The starting design was a 115-residue nanobody directed at a DUF3846 domain-containing protein. All structures and binding changes described here came from computer prediction, with no bench measurements.

Target sequence: MSRTGYSATVTAPSIRALVINSDGSYEVREVDQAPQSFREIVGGMTETVTTDHCTLWCNADHKELGLPFNSMASFLWWKLQPEMEGVDALYGPVIVTGLADEAGDSDPVSEALVGFYENMNAIRSEWVIEDQDPEAGQTP

Starting nanobody: QVQLVESGGALVQPGGSLRLSCAASGFTSGIISARWYRQAPGKEREWVAGMNFFTGRTSYEDSVKGRFTISRDDARNTVYLQMNSLKPEDTAVYYCNVDSFGDYWGQGTQVTVSS

Predicted complex (target, then binder):
């Protein structure tokens, strides 16, 4: 008998997630569903915002840590949940996943949501750069 | 240019069926959700059915549950409302609503259920 018969530690499988950084960069990547993995990405204790379309994970201590406003994640949130615009915002790195299943594990972020976000990011980043460029009117 | 074109409204007898179509074009950013609303003469526009394009979930107003079904055809970028067991109180103009970067409405299609 050369094999040990043991129950492998069951961890939730990695899921596809959209990670949105405050500087406007983003990535779609596989993320382990261990709580520490999410904490490492957001930079601390996590909290969630749940919409009808997805879950957004952010840093619960963003005020204490002085984390910057995350414009693109906030615009995504407000588009999906318009009543929150002008009420609350997202700060620091944000993880977007699907909704939680019955077991509490997150579904992967939907491909449709990623496509929507990529288009929004391309348009909005271009718009923000033009509006906030201090050099925009300096030529003459 | 974004456009929604509704079709399929007709005059039908009680107990009959209709399928409404909402053909969507010009949506480069994709669709978040689609909804059907209806407005009877002299009444407020009311929500009838919805589909969440990110989760695939559907929802219905209580009076149409089990009779109406919202669906989509991805290849045609079209949203449907299948209406069965139609009643006179279903008589209304039916509107397609699509949420994307903006909030878009079709022109409406008339459904009349009468003997």
């Amino acid at each position: 008998m050369s094999r040990t018969g043991y129950s492998a530690t069951v961890t939730a499988p990695s899921i596809r997630a959209l990670v949105i950084n405050s500087d406007g960069s983003y990535e779609v990547r596989e993320v382990d569903q261990a709580p520490q993995s999410f904490r490492e990405i957001v930079g601390g204790m996590t909290e969630t915002v749940t919409t009808d379309h997805c879950t957004l994970w952010c840093n619960a201590d963003h005020k204490e840590l002085g984390l910057p406003f995350n414009s693109m994640a906030s615009f995504l949130w407000w588009k999906l949940q318009p009543e929150m615009e002008g009420v609350d915002a997202l700060y620091g790195p944000v993880i977007v996943t699907g909704l939680a299943d019955e077991a509490g594990d997150s579904d992967p972020v939907s491909e449709a949501l990623v496509g929507f976000y990529e288009n929004m990011n391309a348009i909005r980043s271009e718009w923000v750069i033009e509006d906030q460029d201090p050099e925009a009117g300096q030529t003459p | 240019q974004v456009q929604l074109v509704e079709s399929g409204g007709a005059l039908v007898q009680p107990g009959g069926s209709l399928r409404l179509s909402c053909a969507a074009s010009g949506f480069t950013s994709g669709i978040i959700s689609a909804r059907w609303y209806r407005q009877a003469p002299g009444k407020e526009r009311e929500w009838v059915a919805g589909m969440n394009f990110f989760t695939g979930r559907t929802s219905y107003e209580d009076s149409v549950k089990g009779r109406f079904t919202i669906s989509r055809d991805d290849a045609r970028n079209t949203v449907y409302l299948q209406m069965n067991s139609l009643k006179p109180e279903d008589t209304a103009v039916y509107y397609c609503n699509v949420d994307s970067f903006g909030d878009y409405w079709g022109q409406g299609t008339q459904v009349t259920v009468s003997s």

Residues are numbered sequentially along each chain, without an antibody numbering scheme. The nanobody sat against a helical patch of the target and a neighbouring loop. In CDR1, Ser29 packed on target Asn119, and Ile32 on target His53, Lys79, Leu80 and Phe116. In CDR2, Asn52 hydrogen-bonded to the backbone of target Asp52, Thr55 touched target His53, and Phe54 lay against target His53, Ala112, Leu113 and Phe116.

In CDR3, Asp99 formed a salt bridge with target Lys79, to which Ser100 and Phe101 made backbone hydrogen bonds. Phe101 also covered target Phe116, Asn119, Met120 and Ile123. Each trial made swaps in the template, meaning the best design up to that point.

## Trial 1: positions 29 and 99

Per the model, p.Ser29Tyr/p.Asp99Tyr probably left recognition of the target intact. Tyr29 extended serine's contact with target Asn119 to Phe116, Met120 and Ile123. Tyr99, however, traded the salt bridge for a hydrogen bond to the backbone of target Lys79, and binder residues 100 and 101 lost their backbone bonds to that lysine. Gains and losses may have cancelled, and the template was unchanged.

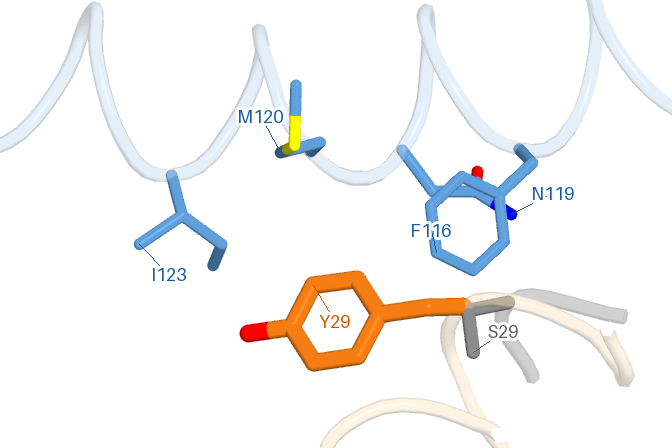
The p.Ser29Tyr swap, old side chain in gray and new in orange, with target Phe116, Asn119, Met120 and Ile123 in blue. In every panel, a dashed line is a polar contact in that particular model; only those that persist from model to model count as bonds in the text.

## Trial 2: position 101

Given p.Phe101Tyr, predicted binding rose. The CDR3 ring still packed on target Phe116, Asn119 and Met120, though no longer on Ile123, and the backbone bond to Lys79 survived. New hydrogen bonds reached target Asn119 and the Phe116 backbone. Tyrosine's hydroxyl probably suited a surface that mixes nonpolar side chains with polar groups. This design became the template.

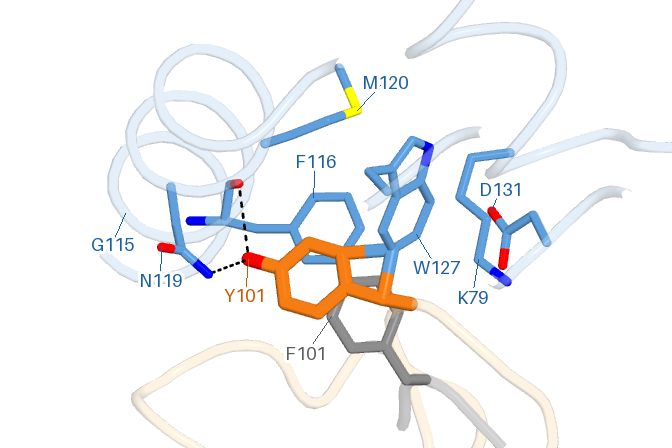
The p.Phe101Tyr swap near target Lys79, Phe116, Asn119 and Met120.

## Trial 3: position 30

The computed verdict on p.Gly30Ser was greatly reduced binding. Gly30 in CDR1 had only grazed target Phe116, and the variant could not be placed reliably. So faint a contact did not explain the loss, and the swap was dropped.

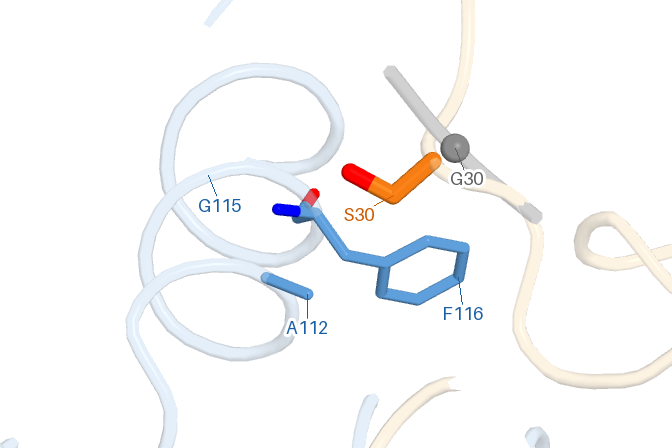
The p.Gly30Ser variant overlaid on the template's pose, near target Ala112, Gly115 and Phe116.

## Trial 4: positions 54 and 57

With p.Phe54Leu/p.Arg57Val, the complex was expected to form far less readily. No dependable pose emerged. In CDR2, Phe54 had packed on target His53, Ala112, Leu113 and Phe116, whereas Arg57 merely brushed target Leu99. Leucine may have fitted the ring's niche poorly, but the swaps were not separated. Neither was kept.

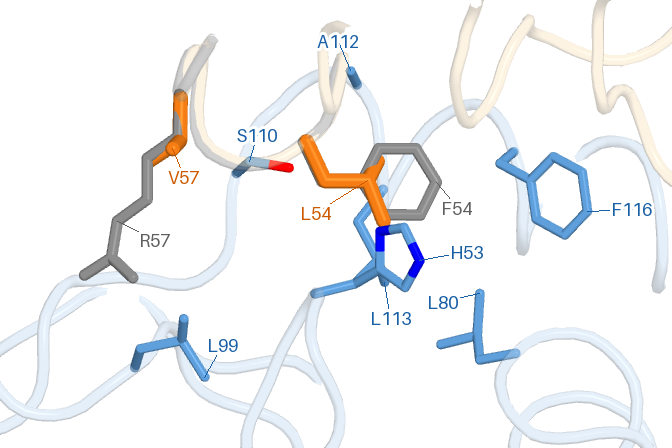
The p.Phe54Leu/p.Arg57Val variant on the template's pose, with target His53, Leu99, Ala112, Leu113 and Phe116.

## Trial 5: positions 29 and 53

The pair p.Ser29Ile/p.Phe53Glu was flagged as probably much looser than the template. Binder Ser29 had lightly touched target Gly115 and Phe116, and binder Phe53 target Ala112. The variant's placement was uncertain. A new charge beside nonpolar surface could have been costly, but these marginal contacts established no cause. The template stood.

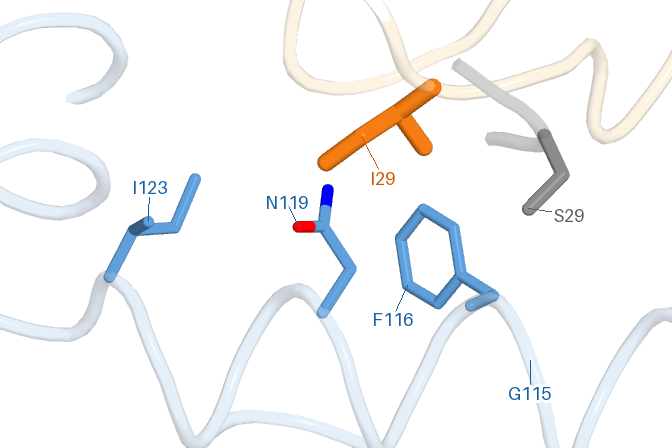
The p.Ser29Ile swap overlaid on the template's pose, near target Gly115, Phe116 and Asn119.

## Trial 6: position 52

If tested, p.Asn52Leu should come out far behind the template, the model indicated. Binder Asn52 had hydrogen-bonded to target His53 and the Asp52 backbone, which leucine's side chain cannot do. That may have mattered in this design, although the variant gave no trustworthy pose to inspect. Asparagine stayed.

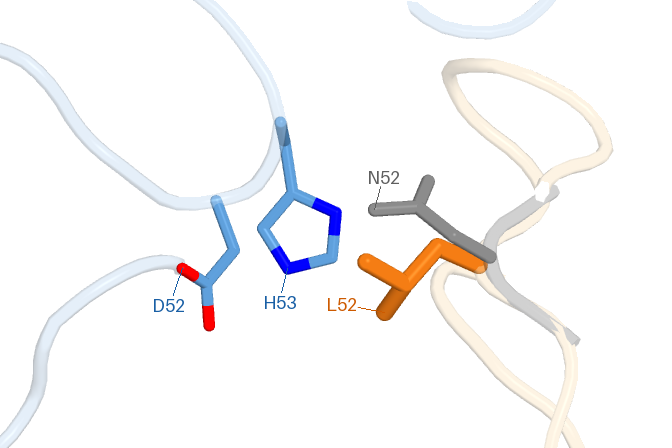
The p.Asn52Leu variant on the template's pose, beside target Asp52 and His53.

## Trial 7: positions 30 and 100

Per the model, p.Gly30Ser/p.Ser100Trp probably enhanced recognition greatly. Trp100 kept the backbone bond to target Lys79 and added packing on Phe116, while Ser30 settled against target Ala112. Binder Phe54 also reached target Leu80, and Tyr101 bonded to the target's Met120 backbone.

Since Ser30 alone had fared badly, the broad indole meeting an aromatic partner plausibly made the difference, though Trp100 was never tried alone. Both swaps entered the template.

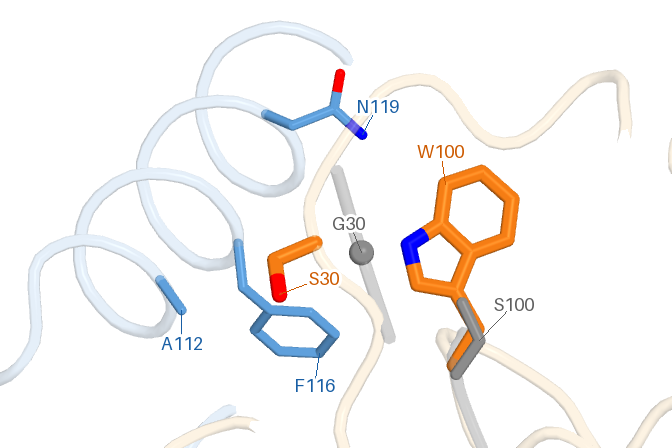
The p.Gly30Ser/p.Ser100Trp pair with target Ala112, Phe116 and Asn119.

## Trial 8: position 52

Given p.Asn52Leu in the updated template, predicted binding dropped steeply. Asparagine had still been bonding to target Asp52 and His53, and the variant again lacked a reliable pose. The recent swaps had not made leucine acceptable, so it was set aside.

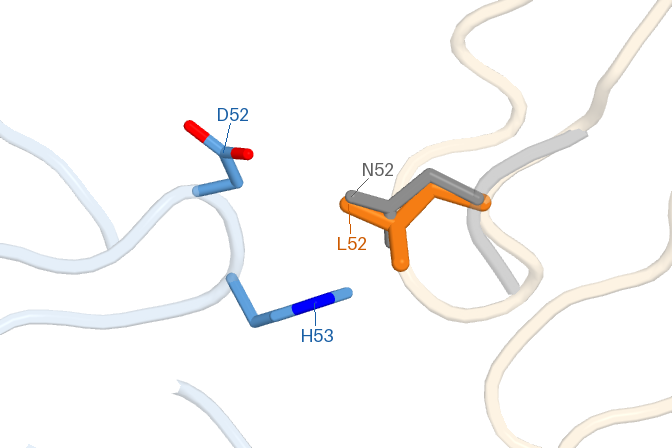
The p.Asn52Leu variant overlaid on the updated template's pose, next to target Asp52 and His53.

## Trial 9: positions 100 and 101

The computed verdict on p.Trp100Tyr/p.Tyr101Arg was sharply reduced binding. Both original CDR3 rings had packed on target Phe116, and Tyr101 had also hydrogen-bonded along that helix. A smaller ring and a flexible cation probably replaced them poorly, but no credible pose was available to check. Both swaps were discarded.

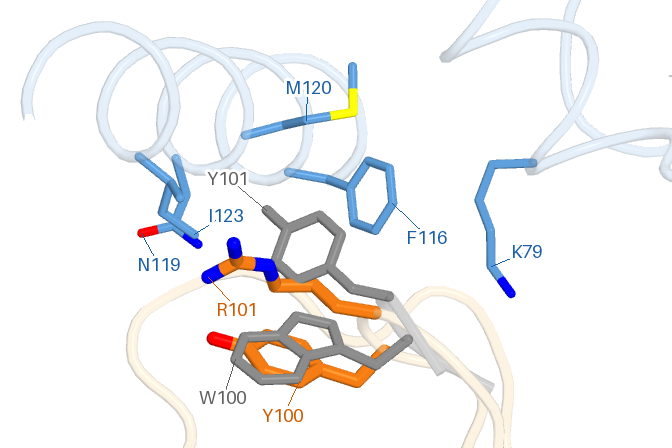
The p.Trp100Tyr/p.Tyr101Arg variant on the template's pose, with target Lys79, Phe116, Asn119 and Met120.

## Trial 10: position 101

With p.Tyr101Arg alone, the complex was expected to form much less readily. The pose shifted, and Arg101 packed only on target Ile123, giving up tyrosine's contacts with Phe116, Asn119 and Met120. Arginine can donate hydrogen bonds, but its charge and shape apparently did not suit this largely nonpolar patch. Tyrosine was retained.

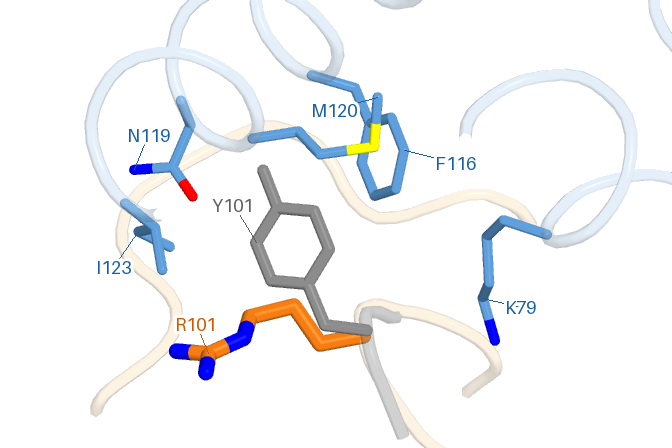
The p.Tyr101Arg swap with target Phe116, Asn119, Met120 and Ile123.

## Trial 11: positions 32 and 101

The pair p.Ile32Leu/p.Tyr101Met was flagged as probably far looser than the template. Leu32 in CDR1 kept all of isoleucine's partners. Met101 still packed on target Phe116 and Met120 but lost tyrosine's hydrogen bonds, suggesting that nonpolar contact alone was insufficient, although Leu32 may have contributed. A new bond from binder Ser33 to target His53 did not compensate, and the template stood.

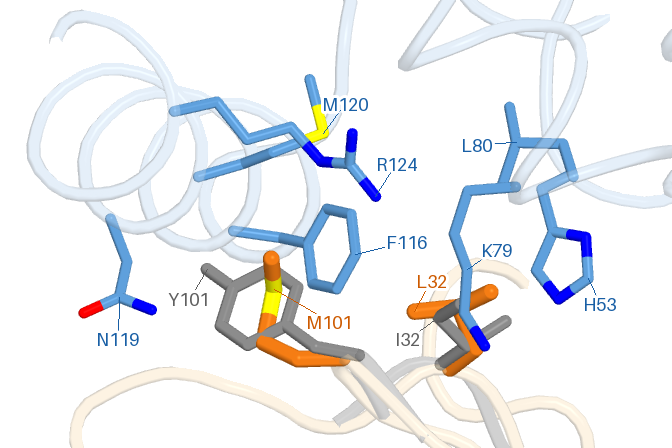
The p.Ile32Leu/p.Tyr101Met pair with target His53, Lys79, Leu80, Phe116 and Met120.

## Trial 12: positions 29 and 54

If tested, p.Ser29Trp/p.Phe54Tyr should come out well behind the template, by a large computed margin. Ser29 had rested on target Asn119, and Phe54 among target His53, Leu80, Ala112, Leu113 and Phe116. No convincing pose resulted. A hydroxyl may have been unwelcome in that mostly nonpolar niche, or tryptophan too bulky at 29. Neither swap was kept.

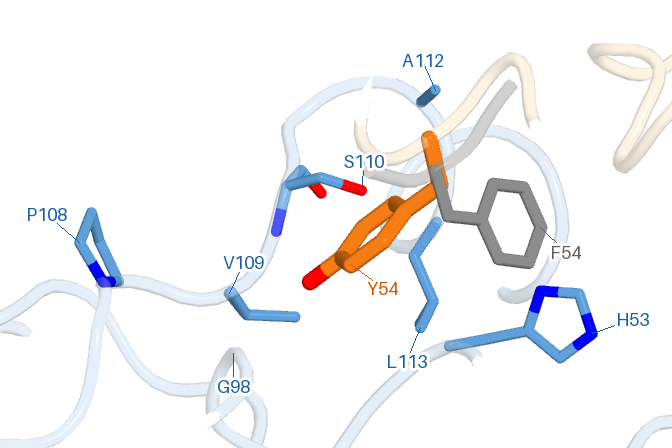
The p.Phe54Tyr swap overlaid on the template's pose, near target His53, Ser110, Ala112 and Leu113.

## Trial 13: positions 31 and 52

Per the model, p.Ile31Phe/p.Asn52Leu probably enhanced recognition. The contacts did not explain this. CDR1 residue 31 had no stable target contact before or after, and Leu52 only skimmed target Asp52 and His53 where asparagine had bonded. Binder Asp99 and Trp100 also lost their salt bridge and backbone bond to target Lys79.

Leu52 alone had been strongly unfavourable, so Phe31 may have acted indirectly, perhaps through loop shape. The pair was carried forward together.

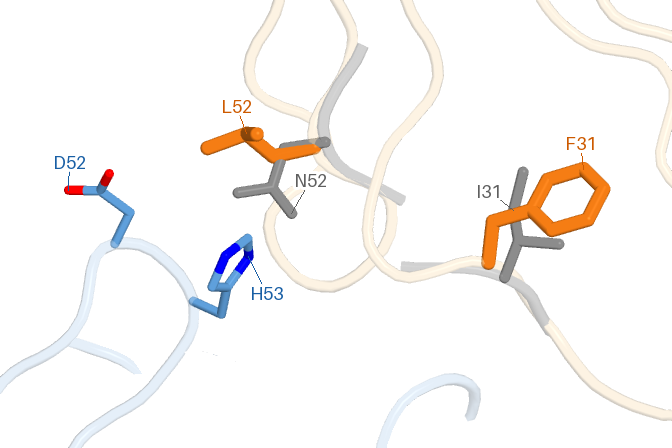
The p.Ile31Phe/p.Asn52Leu pair with target Asp52 and His53.

## Trial 14: positions 29 and 101

Given p.Ser29Pro/p.Tyr101Asp, predicted binding fell sharply. Pro29 extended serine's packing from target Asn119 to Gly115 and Phe116, but binder Thr28 lost its hydrogen bond to Asn119. Asp101 gave up tyrosine's contacts along the helix and scarcely reached target Lys79. A short, charged side chain probably could not cover that surface, though proline may have shared the cost. The template was unchanged.

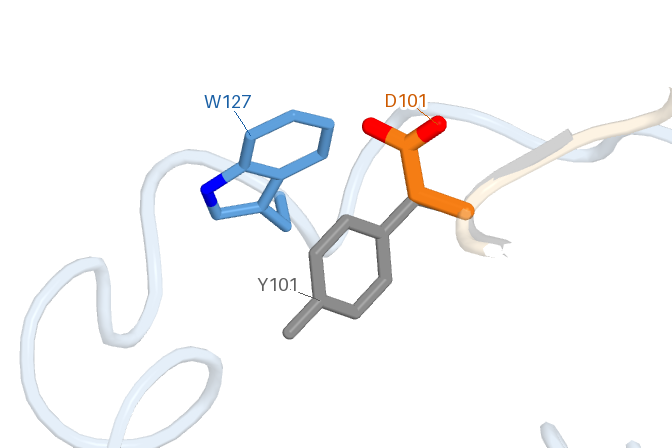
The p.Tyr101Asp swap with target Trp127, the old binder overlaid on the new pose.

## Trial 15: positions 30 and 52

The computed verdict on p.Ser30Tyr/p.Leu52Phe was reduced binding. Tyr30 packed on target Ala112 as serine had, and Phe52 lay more fully against target Asp52 and His53 than leucine. The added contact brought no benefit, and the reason for the decline was unclear. Both swaps were dropped.

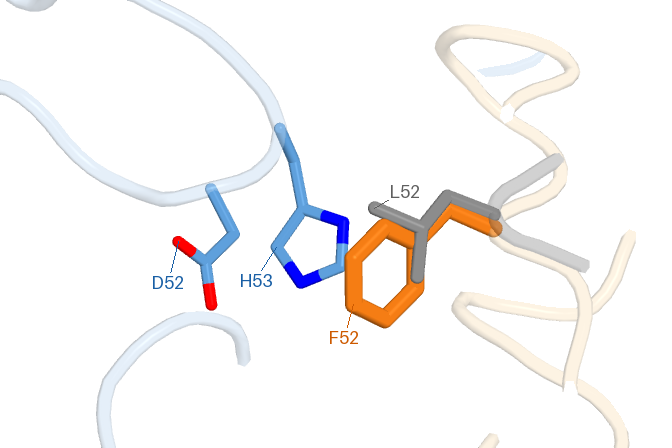
The p.Leu52Phe swap beside target Asp52 and His53.

## Trial 16: positions 29 and 54

With p.Ser29His/p.Phe54Ile, the complex was expected to form far less readily, and its pose was unresolved. Ser29 had touched target Asn119, while Phe54 had spanned the niche between target His53, Leu80 and Phe116. Branched isoleucine may have been a poor substitute for a flat ring, but His29 was not ruled out. The template stood.

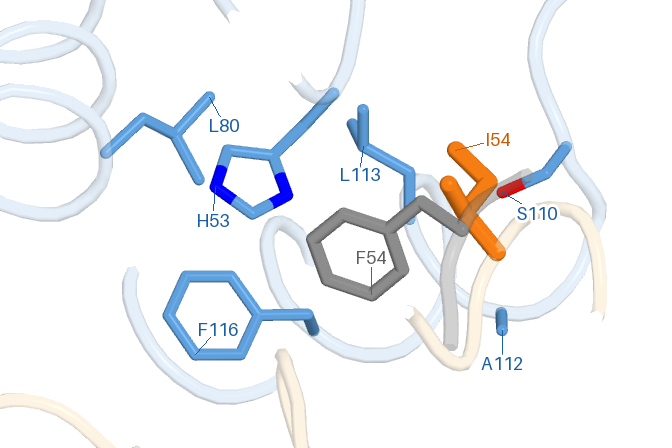
The p.Phe54Ile swap on the template's pose, among target His53, Leu80, Ala112, Leu113 and Phe116.

## Trial 17: positions 30 and 101

The double reversion p.Ser30Gly/p.Tyr101Phe was flagged as probably much looser than the template. Gly30 lost the packing on target Ala112 and only brushed Phe116. Phe101 packed on target Phe116, Asn119 and Met120 without tyrosine's hydrogen bonds. These losses apparently outweighed the restored links from binder Asp99 and Trp100 to target Lys79. Neither reversion was kept.

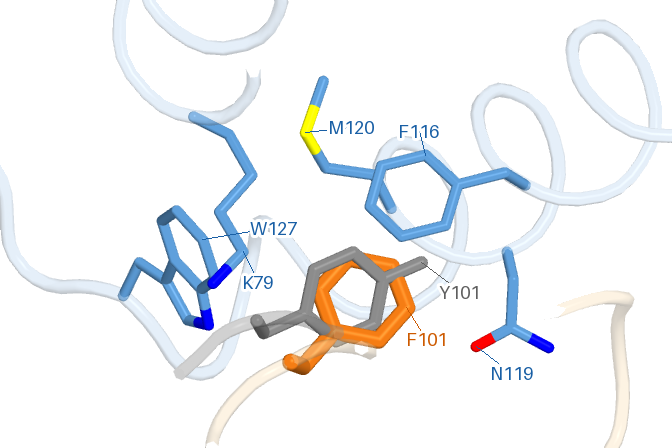
The p.Tyr101Phe swap with target Lys79, Phe116, Asn119 and Met120.

## Trial 18: position 101

If tested, p.Tyr101Phe alone should come out behind the template, the model indicated. The ring packed on target Phe116, Asn119, Met120 and Ile123, and the same links to Lys79 returned, but tyrosine's hydrogen bonds were gone. This supported a role for the hydroxyl. The milder loss than in trial 17 also suggested that Ser30 helped in this background. Tyrosine stayed.

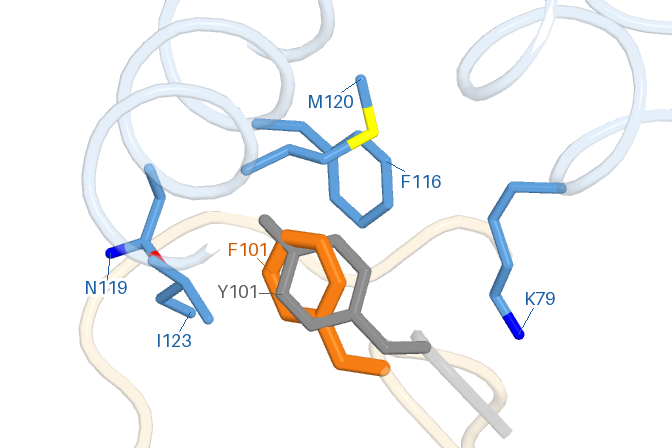
The p.Tyr101Phe swap alone, near target Lys79, Phe116, Asn119, Met120 and Ile123.

## The resulting design

The best design came from trial 13 and carried p.Gly30Ser/p.Ile31Phe/p.Asn52Leu/p.Ser100Trp/p.Phe101Tyr. It was predicted to bind far better than the start, with a confidently modelled interface.

Final nanobody: QVQLVESGGALVQPGGSLRLSCAASGFTSSFISARWYRQAPGKEREWVAGMLFFTGRTSYEDSVKGRFTISRDDARNTVYLQMNSLKPEDTAVYYCNVDWYGDYWGQGTQVTVSS

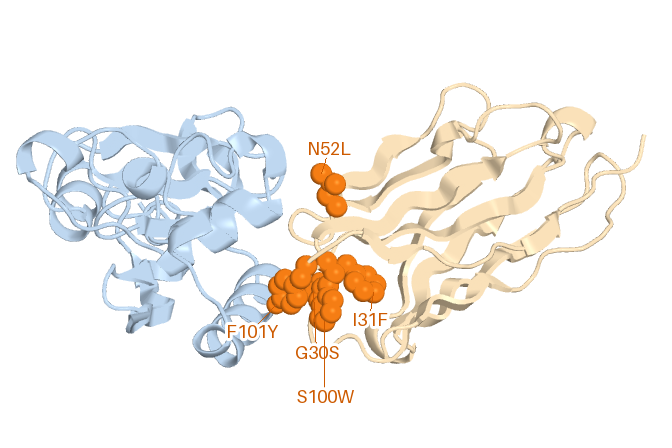
The whole final complex, with the target pale blue, the binder pale orange and side chains that differ from the start as orange spheres.

## What the target wants

The predictions favoured nonpolar and aromatic packing around target Phe116, supplied by binder Ile32, Phe54, Trp100 and Tyr101. Position 101 gave the clearest evidence: tyrosine combined a ring against target Phe116 and Met120 with hydrogen bonds to Asn119 and the helix backbone. Phenylalanine fared worse there, and designs with arginine, aspartate or methionine far worse.

The predictions also favoured keeping Phe54, though its leucine, isoleucine and tyrosine replacements all came with other swaps. At the rim, small polar Thr28 and Ser29 met target Asn119, and Thr55 met target His53; no design with a larger residue at 29 improved on its template. The salt bridge to target Lys79 appeared dispensable. Ser30 was favoured only in designs with Trp100, and Leu52 only with Phe31, so neither should be introduced without its partner.